An arginine in a loop stood out at this site, set beside a helical surface of leucines, isoleucines and a methionine. Its long side chain offered a binder both a hydrocarbon stem to lean on and a charged tip to pair with. The target was a STAS domain-containing protein from a Calditrichota bacterium, and the binder was a helical minibinder of 87 residues.

Target sequence: MEFSYHQTGEVVQVKICGEVGQENIPELMKQMRLLLTKDFREVVFDLTEVPGITSAMIGKFLMFYKNTAARGIRMRIKGVNKGIYGYFQTLRINELFPVEP

Starting binder sequence: MSEKEKELKTALVNLFKFLVDLMEEEGLSEEEIKEAREELDKYSGKNLEESLEEFKKFSEKLFKKKKDEYKEIVEDYLEFFEKLKNQ

Folding the sequences together gives this model.
């Protein structure tokens, strides 16, 4: 899993590359914690290069959503493949924040 | 049961399955996972309102044993389902 970010104005773009699985949870949590120390109003996770995601990792995105919502920061996810998008729809995650293929 | 209620119950069952998967990945024992799945089967024949109440009880019991970090997420989901039900 590779994690990179780029900030333009009040928007942070976060690109994730590779499998998002159990072994990557500590690094993901560290990067999410670091993001919350930065000054922005919107975060966009780009999952274009993510082939699959686990329930544990979805759980961490939900925890991050909770933290951003508490701070008035908007969150959305883009670039998910059809499998991941379907899983997000099944869980109604798109009702909490925008999720785009 | 209305089409909306069927859709919401399906979403609730899928959330329950997701919660069980999450617990398995977080290292809960096979016995705990088996108990959770048996609990899920008991809810399948209930209406939406009954299913929501039993899910609340299950989640509260489970989080007392393990971790509080997912409790707030589950509570937010339950609140979200209550809002959708009342639309």
């Amino acid at each position: 899993m590779e994690f990179s970010y780029h900030q333009t104005g009040e928007v942070v773009q976060v690109k994730i590359c590779g499998e998002v699985g159990q072994e990557n949870i500590p690094e993901l949590m560290k990067q999410m914690r670091l993001l919350l120390t930065k000054d922005f109003r919107e975060v966009v996770f780009d999952l274009t290069e993510v082939p699959g995601i686990t329930s544990a990792m979805i759980g961490k995105f939900l925890m991050f959503y909770k933290n951003t919502a508490a701070r008035g920061i908007r969150m959305r996810i883009k670039g998910v493949n059809k499998g991941i998008y379907g899983y997000f729809q099944t869980l109604r995650i798109n009702e909490l924040f925008p999720v785009e293929p | 049961m209305s089409e909306k209620e069927k859709e919401l119950k399906t979403a609730l069952v899928n959330l329950f399955k997701f919660l069980v998967d999450l617990m398995e990945e977080e290292g809960l024992s096979e016995e705990e996972i088996k108990e959770a799945r048996e609990e899920l089967d008991k809810y399948s024949g209930k209406n939406l309102e009954e299913s929501l109440e039993e899910f609340k009880k299950f989640s509260e019991k489970l989080f007392k044993k393990k971790k509080d970090e997912y409790k707030e997420i589950v509570e937010d989901y339950l609140e979200f389902f209550e809002k959708l039900k009342n639309q």

All the structures and outcomes described here came from computation, and none was measured in an experiment.

That arginine was the target's Arg92, and the starting binder met it with Glu7 and Ala11 of helix 1. Farther along the same helix, Phe18, Leu22 and Glu25 lay around the target's Ser55. Binder helix 4 crossed the target's Leu62, Met63 and Lys66 and reached Glu95 and Leu96. Each variant carried one swap in the binder and was compared with the parent sequence, meaning the best design up to that point.

Glu7→Trp was predicted to be harmful. In the parent sequence, this helix 1 glutamate formed a salt bridge with the target's Arg92. Tryptophan can stack against an arginine, but it is bulky and has no negative charge, and the variant could not be placed reliably on the target. Losing the charge pair was a plausible cause, and Glu7 stayed.

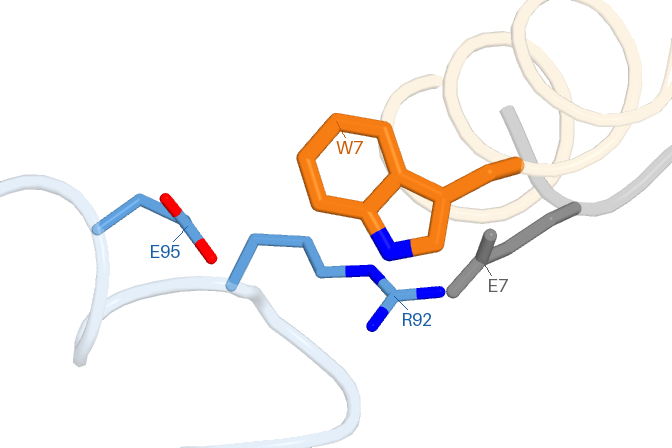
Glu7→Trp near Arg92 and Glu95, with the old side chain in gray, the new one in orange and the target's residues in blue. These views use one predicted model apiece and draw its polar contacts as dashes; the text follows the consensus of the predictions, so the two can differ.

Ile73→Leu, in helix 4, was predicted to be harmless. Isoleucine had rested against the target's Leu62 and Met63, whereas leucine kept only Leu62. The two side chains match in size and are both hydrophobic, which probably let one stand in for the other. With nothing gained, the parent sequence was retained.

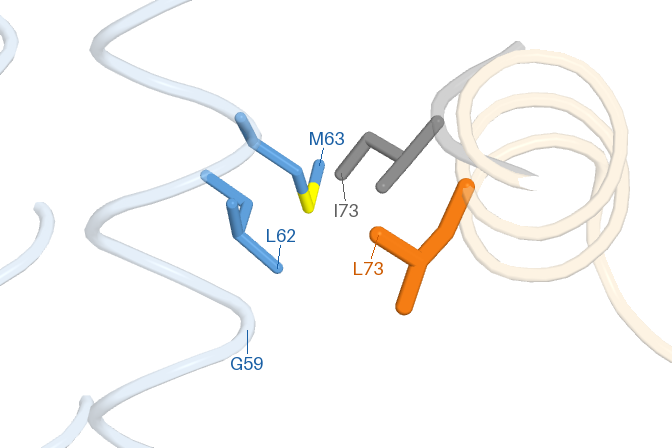
Ile73→Leu beside the target's Gly59, Leu62 and Met63.

Asp21→Leu was predicted to be damaging and was dropped. The aspartate, in helix 1, only grazed the target's Ser55 and Tyr87, yet its replacement left the binder's position uncertain. Leucine may have been a poor neighbor for those hydroxyl-bearing residues, but such faint contacts did not really explain the result.

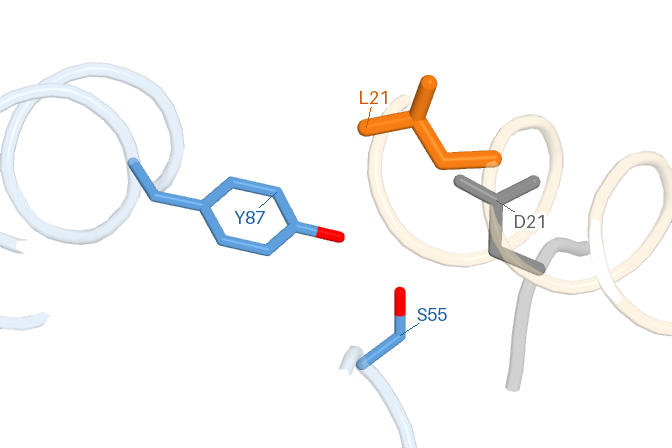
Asp21→Leu with the target's Ser55 and Tyr87.

Glu25→Gln was predicted to be tolerated, with no real change either way. The glutamate, in helix 1, lay against the target's Ser55 and made a hydrogen bond to the backbone of Ala56. Glutamine preserved that bond and leaned on Ala56 instead, suggesting that the bond did not require a charge. The parent sequence remained as it was.

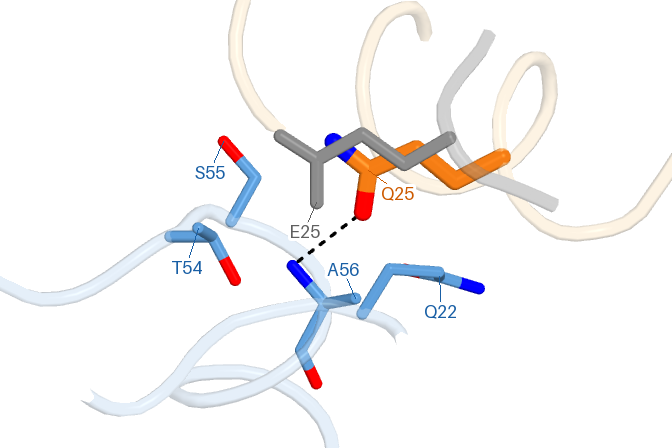
Glu25→Gln near the target's Gln22, Thr54, Ser55 and Ala56.

Glu25→Ser was predicted to be helpful. The short serine gave up the backbone hydrogen bond and merely brushed the target's Gln22 and Ala56, so the benefit seemed to arise elsewhere. The binder's Glu26 took over from Glu69 as the salt-bridge partner of the target's Lys60, while binder residues Ile73 and Tyr77 gained contact with Lys66 and Arg92, respectively. A smaller side chain may have allowed the helices to settle differently. This variant became the parent sequence.

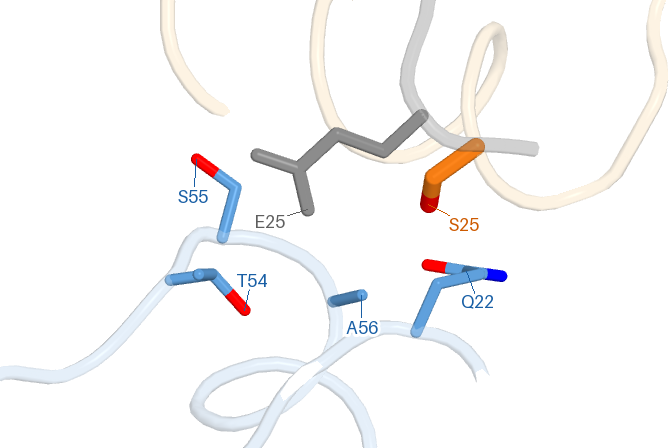
Glu25→Ser near the target's Gln22, Thr54, Ser55 and Ala56.

Phe18→Gln was predicted to be severely damaging. From helix 1, the phenylalanine ring nestled among the target's Ser55, Ile58, Leu62 and Leu91, a largely nonpolar patch. With glutamine there, no dependable arrangement of the complex emerged. A flexible, polar amide was probably a poor substitute for a broad hydrophobic ring, and Phe18 was kept.

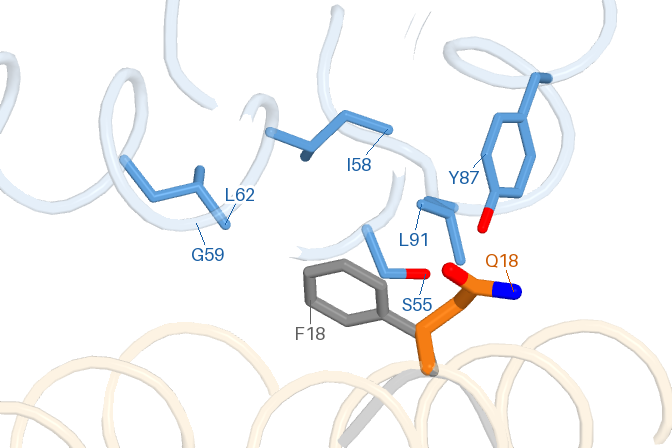
Phe18→Gln, with the variant laid onto the earlier design's pose, among the target's Ser55, Ile58, Leu62 and Leu91.

Glu26→Asp was predicted to be very harmful. Glu26, in helix 1, held the salt bridge to the target's Lys60. Aspartate carries the same charge on a side chain one carbon shorter, yet the variant had no trustworthy position on the target. Shorter reach, or aspartate's weaker tendency to form a helix, may have been responsible. The glutamate stayed.

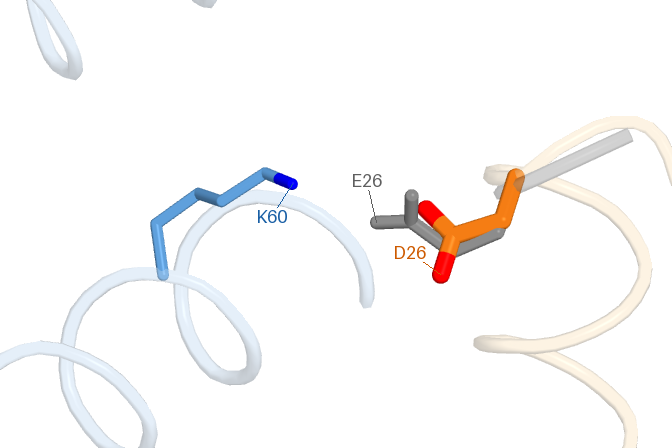
Glu26→Asp, with the variant laid onto the earlier design's pose, next to the target's Lys60.

Phe80→Ile was predicted to be advantageous. In the parent sequence, this helix 4 ring lay against the target's Arg92 and Glu95. Isoleucine kept Glu95 and touched Leu96 in place of Arg92, although the binder's Ile73 lost contact with Met63. The compact, branched side chain appeared to suit the surface near Leu96 better. Ile80 joined Ser25 in the new parent sequence.

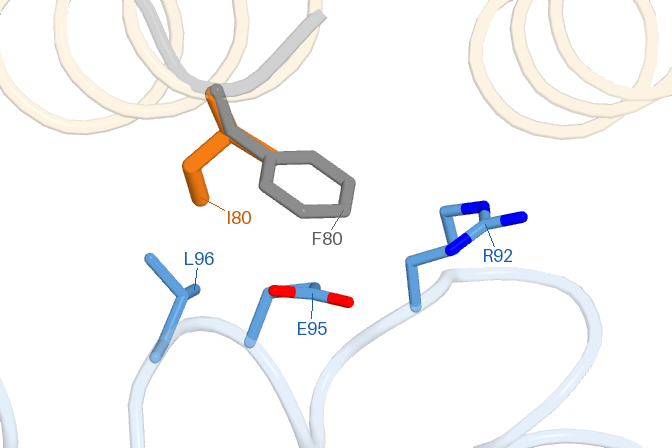
Phe80→Ile against the target's Arg92, Glu95 and Leu96.

Glu26→Phe was predicted to be highly damaging and was not carried forward. The salt bridge with the target's Lys60 disappeared, and the ring found no lasting contact to replace it. The binder's Ile73 regained Met63, but that evidently did not compensate. Together with the aspartate result, this suggested that position 26 benefited from both a negative charge and the length to deliver it.

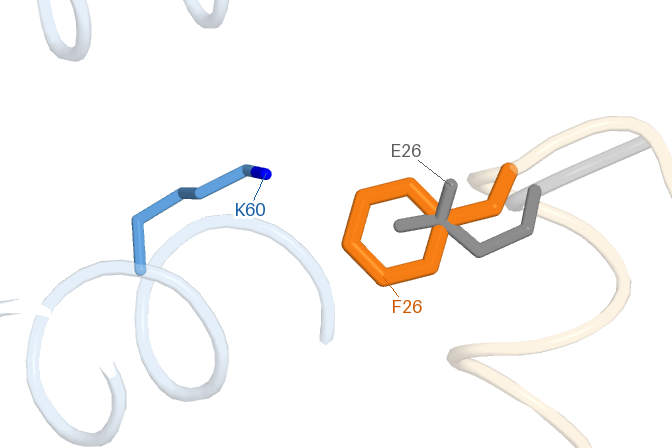
Glu26→Phe next to the target's Lys60.

For Ile73→Lys, the prediction was strongly harmful. Isoleucine was by then resting on the target's Leu62 and Lys66, and the lysine variant could not be positioned with any certainty. The swap would have brought a positive charge against a hydrophobic residue and close to another lysine. Since leucine had been tolerated, hydrophobic character probably mattered more here than exact shape. Ile73 remained.

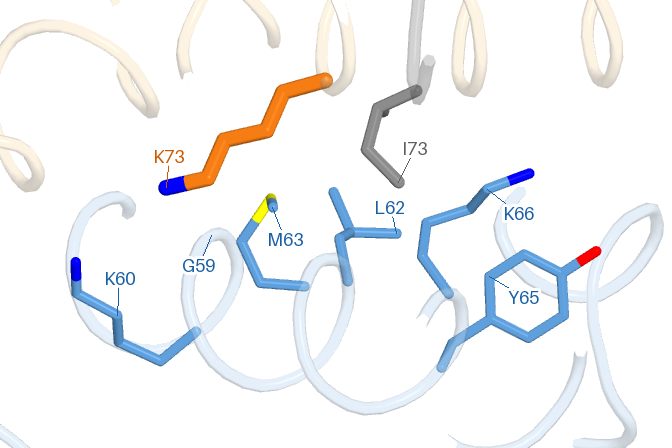
Ile73→Lys, with the variant laid onto the earlier design's pose, near the target's Lys60, Leu62, Met63 and Lys66.

Tyr70→Ile was predicted to be harmful. The tyrosine, in helix 4, covered the target's Met63, which the shorter isoleucine scarcely reached. The binder's Glu26 and Ile73 both picked up contact with Met63, but apparently did not make up for the ring, a good partner for methionine's sulfur-containing side chain. The parent sequence kept its tyrosine.

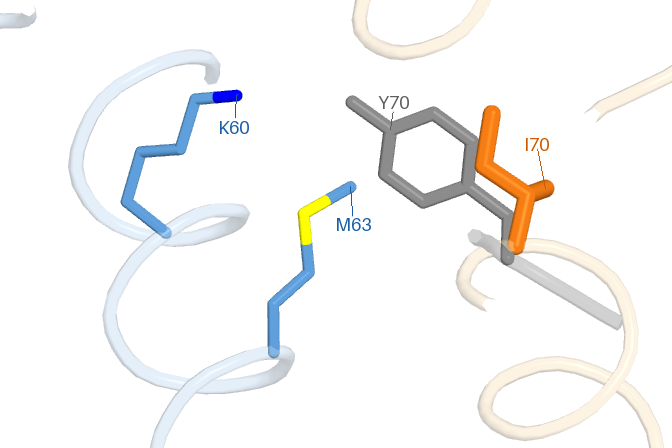
Tyr70→Ile with the target's Lys60 and Met63.

Tyr77→Arg was predicted to be very damaging. This helix 4 tyrosine lay on the target's Leu91 and Leu96 and made a hydrogen bond to the Leu91 backbone. Arginine looked well connected, with a hydrogen bond to the Arg92 backbone, a salt bridge to Glu95 and contact with Leu96. However, the binder's Ile80 lost both Glu95 and Leu96, and the salt bridge to the target's Lys66 passed from Asp76 to Glu72. The long, charged side chain probably gained its contacts at the expense of its neighbor's packing, and the swap was set aside.

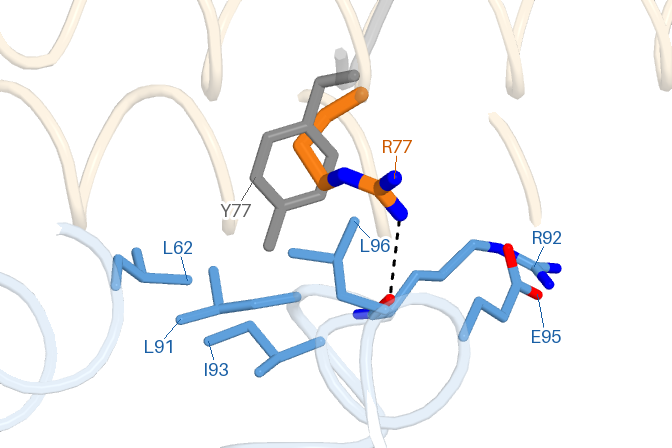
Tyr77→Arg among the target's Leu91, Arg92, Glu95 and Leu96.

Tyr77→Val was predicted to be helpful. Valine gave up the tyrosine's hydrogen bond and packing and made no persistent contact of its own, but the binder shifted on the target. In helix 1, Glu7 regained its salt bridge with Arg92, Leu15 met Leu91 and Leu22 met Ala56. The costs were the binder's Glu26 pairing with Lys60, Tyr70 contact with Met63 and Ile73 contact with Leu62. A small residue at 77 apparently made room for a better overall fit than tyrosine or arginine allowed. This variant became the parent sequence.

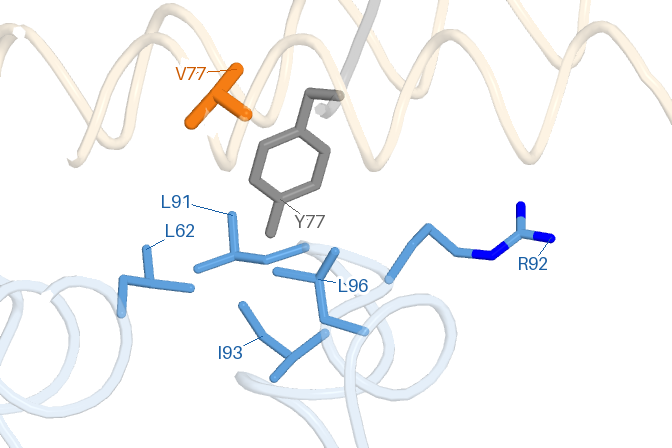
Tyr77→Val among the target's Leu62, Leu91, Arg92, Ile93 and Leu96.

Glu75→Arg was predicted to be severely harmful. In the shifted arrangement, this helix 4 glutamate lay against the target's Lys66 and formed a salt bridge with it. Arginine held no stable contact, as might be expected of a positive charge facing another. Elsewhere, the binder's Glu7 lost Arg92, Leu22 moved from Ala56 to Gly59, Glu26 replaced Glu69 at Lys60, and Tyr70 returned to Met63. The charge reversal seemed to disturb much of the interface, and Glu75 was retained.

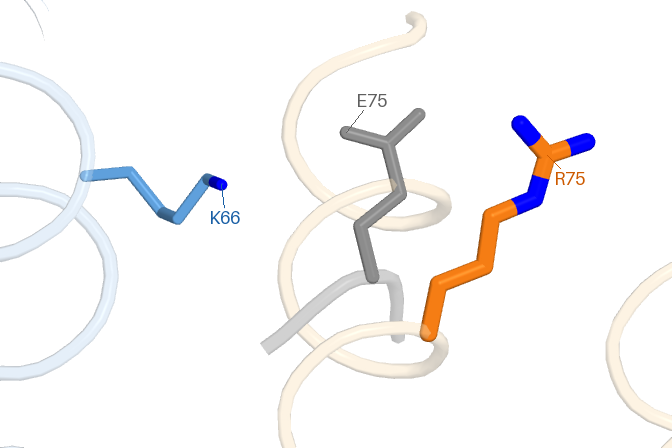
Glu75→Arg facing the target's Lys66.

Ile80→Phe, which restored the starting residue, was predicted to be highly damaging. Isoleucine had come to sit among the target's Arg92, Ile93, Glu95 and Leu96, whereas phenylalanine touched only Glu95. The binder shifted again, separating its Leu15 from Leu91, Leu22 from Ala56 and Ile73 from Gly59. Its Leu22 and Tyr70 moved onto Gly59 and Glu26 paired with Lys60, to no net benefit. Both directions of this swap suggested that the ring fitted poorly here, so Ile80 stayed.

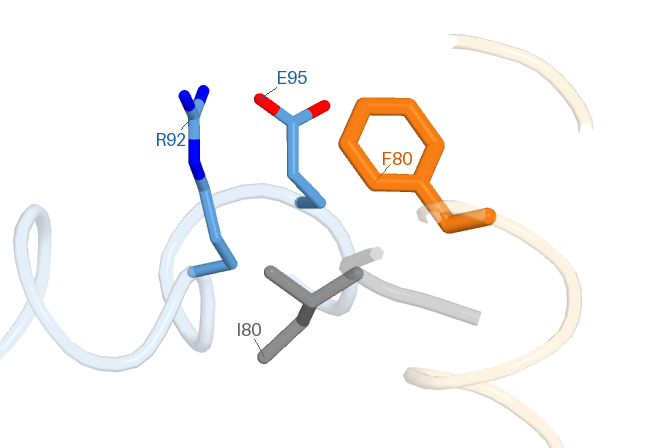
Ile80→Phe, with the old binder laid onto the new pose, near the target's Arg92 and Glu95.

Ser25→Glu, also a return to a starting residue, was predicted to be advantageous. Serine had only skimmed the target's Gln22, Ser55 and Ala56. Glutamate lay against Ser55 and Ala56 and made hydrogen bonds to their backbones, with a further backbone hydrogen bond involving Gln22, and the binder's Glu26 recovered its salt bridge to Lys60. Backbone amides at the start of a helix are natural partners for a carboxylate. Serine had won earlier, so the preference probably depended on how the binder sat once Ile80 and Val77 were present. Glu25 was carried into the parent sequence.

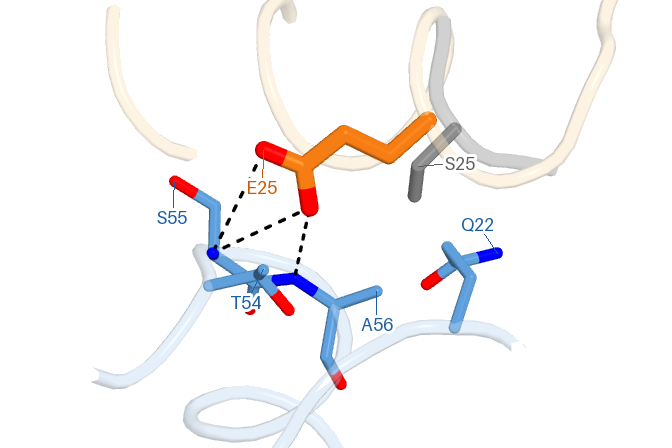
Ser25→Glu near the target's Gln22, Thr54, Ser55 and Ala56.

Phe18→Tyr was predicted to be strongly harmful. Phenylalanine still occupied the patch formed by the target's Ser55, Ile58, Leu62 and Leu91, and adding a hydroxyl was enough to leave the complex without a reliable arrangement. The hydroxyl may have lacked room or a hydrogen-bonding partner. As with glutamine, the site appeared to resist a polar group, and Phe18 was kept.

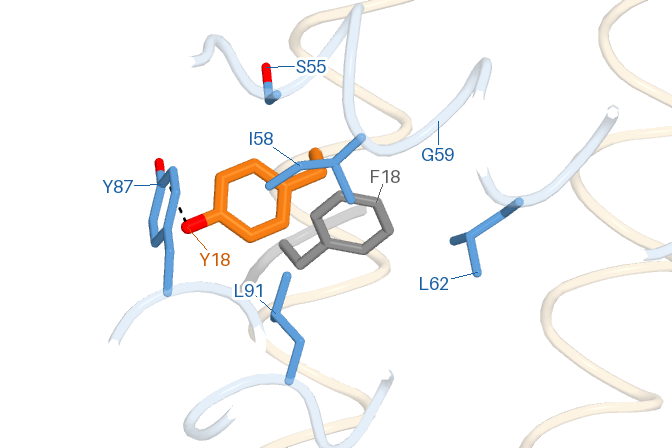
Phe18→Tyr among the target's Ser55, Ile58, Leu62 and Leu91.

Leu22→Phe was predicted to be tolerated. The leucine, in helix 1, rested on the target's Ser55 and Ala56, and the ring kept both while extending to Gly59. These small residues presumably left room for either side chain. The added contact brought no clear gain, so the parent sequence did not change.

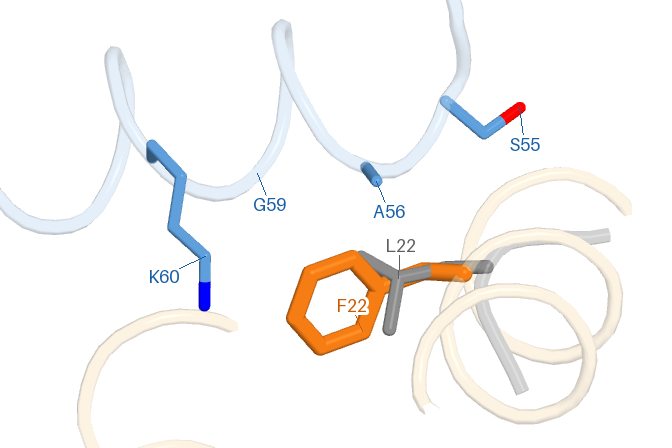
Leu22→Phe over the target's Ser55, Ala56, Gly59 and Lys60.

Leu84→Thr was predicted to be very damaging. Leucine, late in helix 4, leaned on the target's Arg92 and Glu95, most likely on their hydrocarbon stems. With threonine, the binder's placement became uncertain. Being shorter, more polar and less suited to a helix, threonine may have failed to maintain that packing. Leu84 stayed.

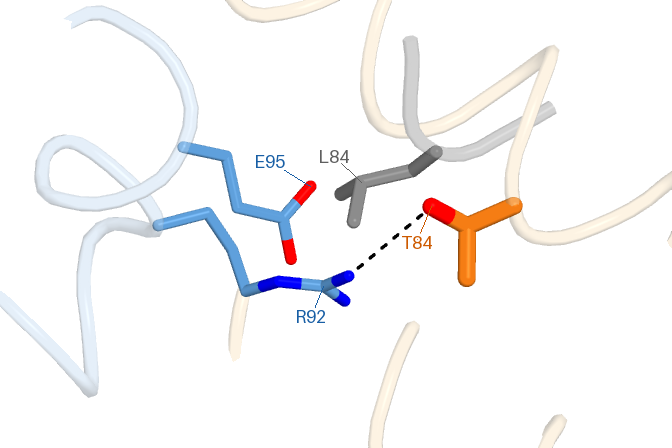
Leu84→Thr beside the target's Arg92 and Glu95.

The best design overall was the one produced by Ser25→Glu. Because position 25 had come full circle, it differed from the start only by Tyr77→Val + Phe80→Ile. It was predicted to be far better than the starting binder, and its interface was modelled with confidence.

Final binder sequence: MSEKEKELKTALVNLFKFLVDLMEEEGLSEEEIKEAREELDKYSGKNLEESLEEFKKFSEKLFKKKKDEYKEIVEDVLEIFEKLKNQ

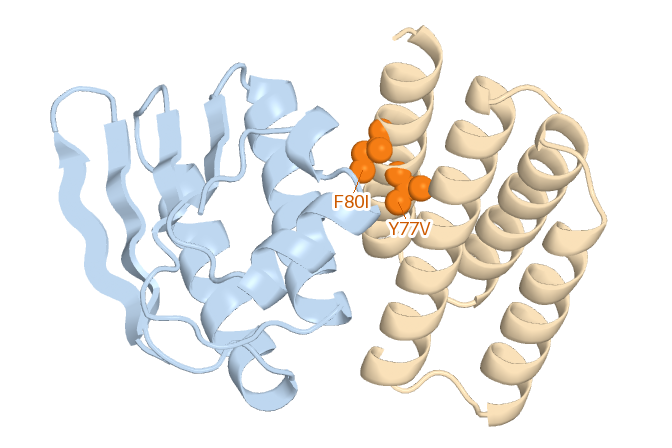
The whole final complex, with the target in pale blue, the binder in pale orange and the side chains that differ from the start as orange spheres.

Taken together, the predictions favored a hydrophobic center bordered by acidic residues. On the binder, that meant phenylalanine at 18 against the target's Ile58, Leu62 and Leu91, an aliphatic residue at 73 near Gly59 and Met63, and Ile80 and Leu84 against the stretch from Arg92 to Leu96. Position 77 did best with a small valine that made no steady contact, while 22 accepted leucine or phenylalanine. Around the edge, the predictions favored binder glutamates at 7, 26 and 75, facing the target's Arg92, Lys60 and Lys66. Glutamate at 25 suited the backbone of Ser55 and Ala56, though its advantage appeared only after helix 4 had changed.

The changes to avoid, on these predictions, were polar groups at 18, positive charges at 73, 75 or 77, a phenylalanine at 80, and shorter side chains at 26 or 84. Replacing Glu7 with tryptophan, Glu26 with phenylalanine, Asp21 with leucine or Tyr70 with isoleucine was also disfavored. Throughout, a swap was best judged by how the whole binder settled on the target, since a side chain could gain contacts while the design lost ground.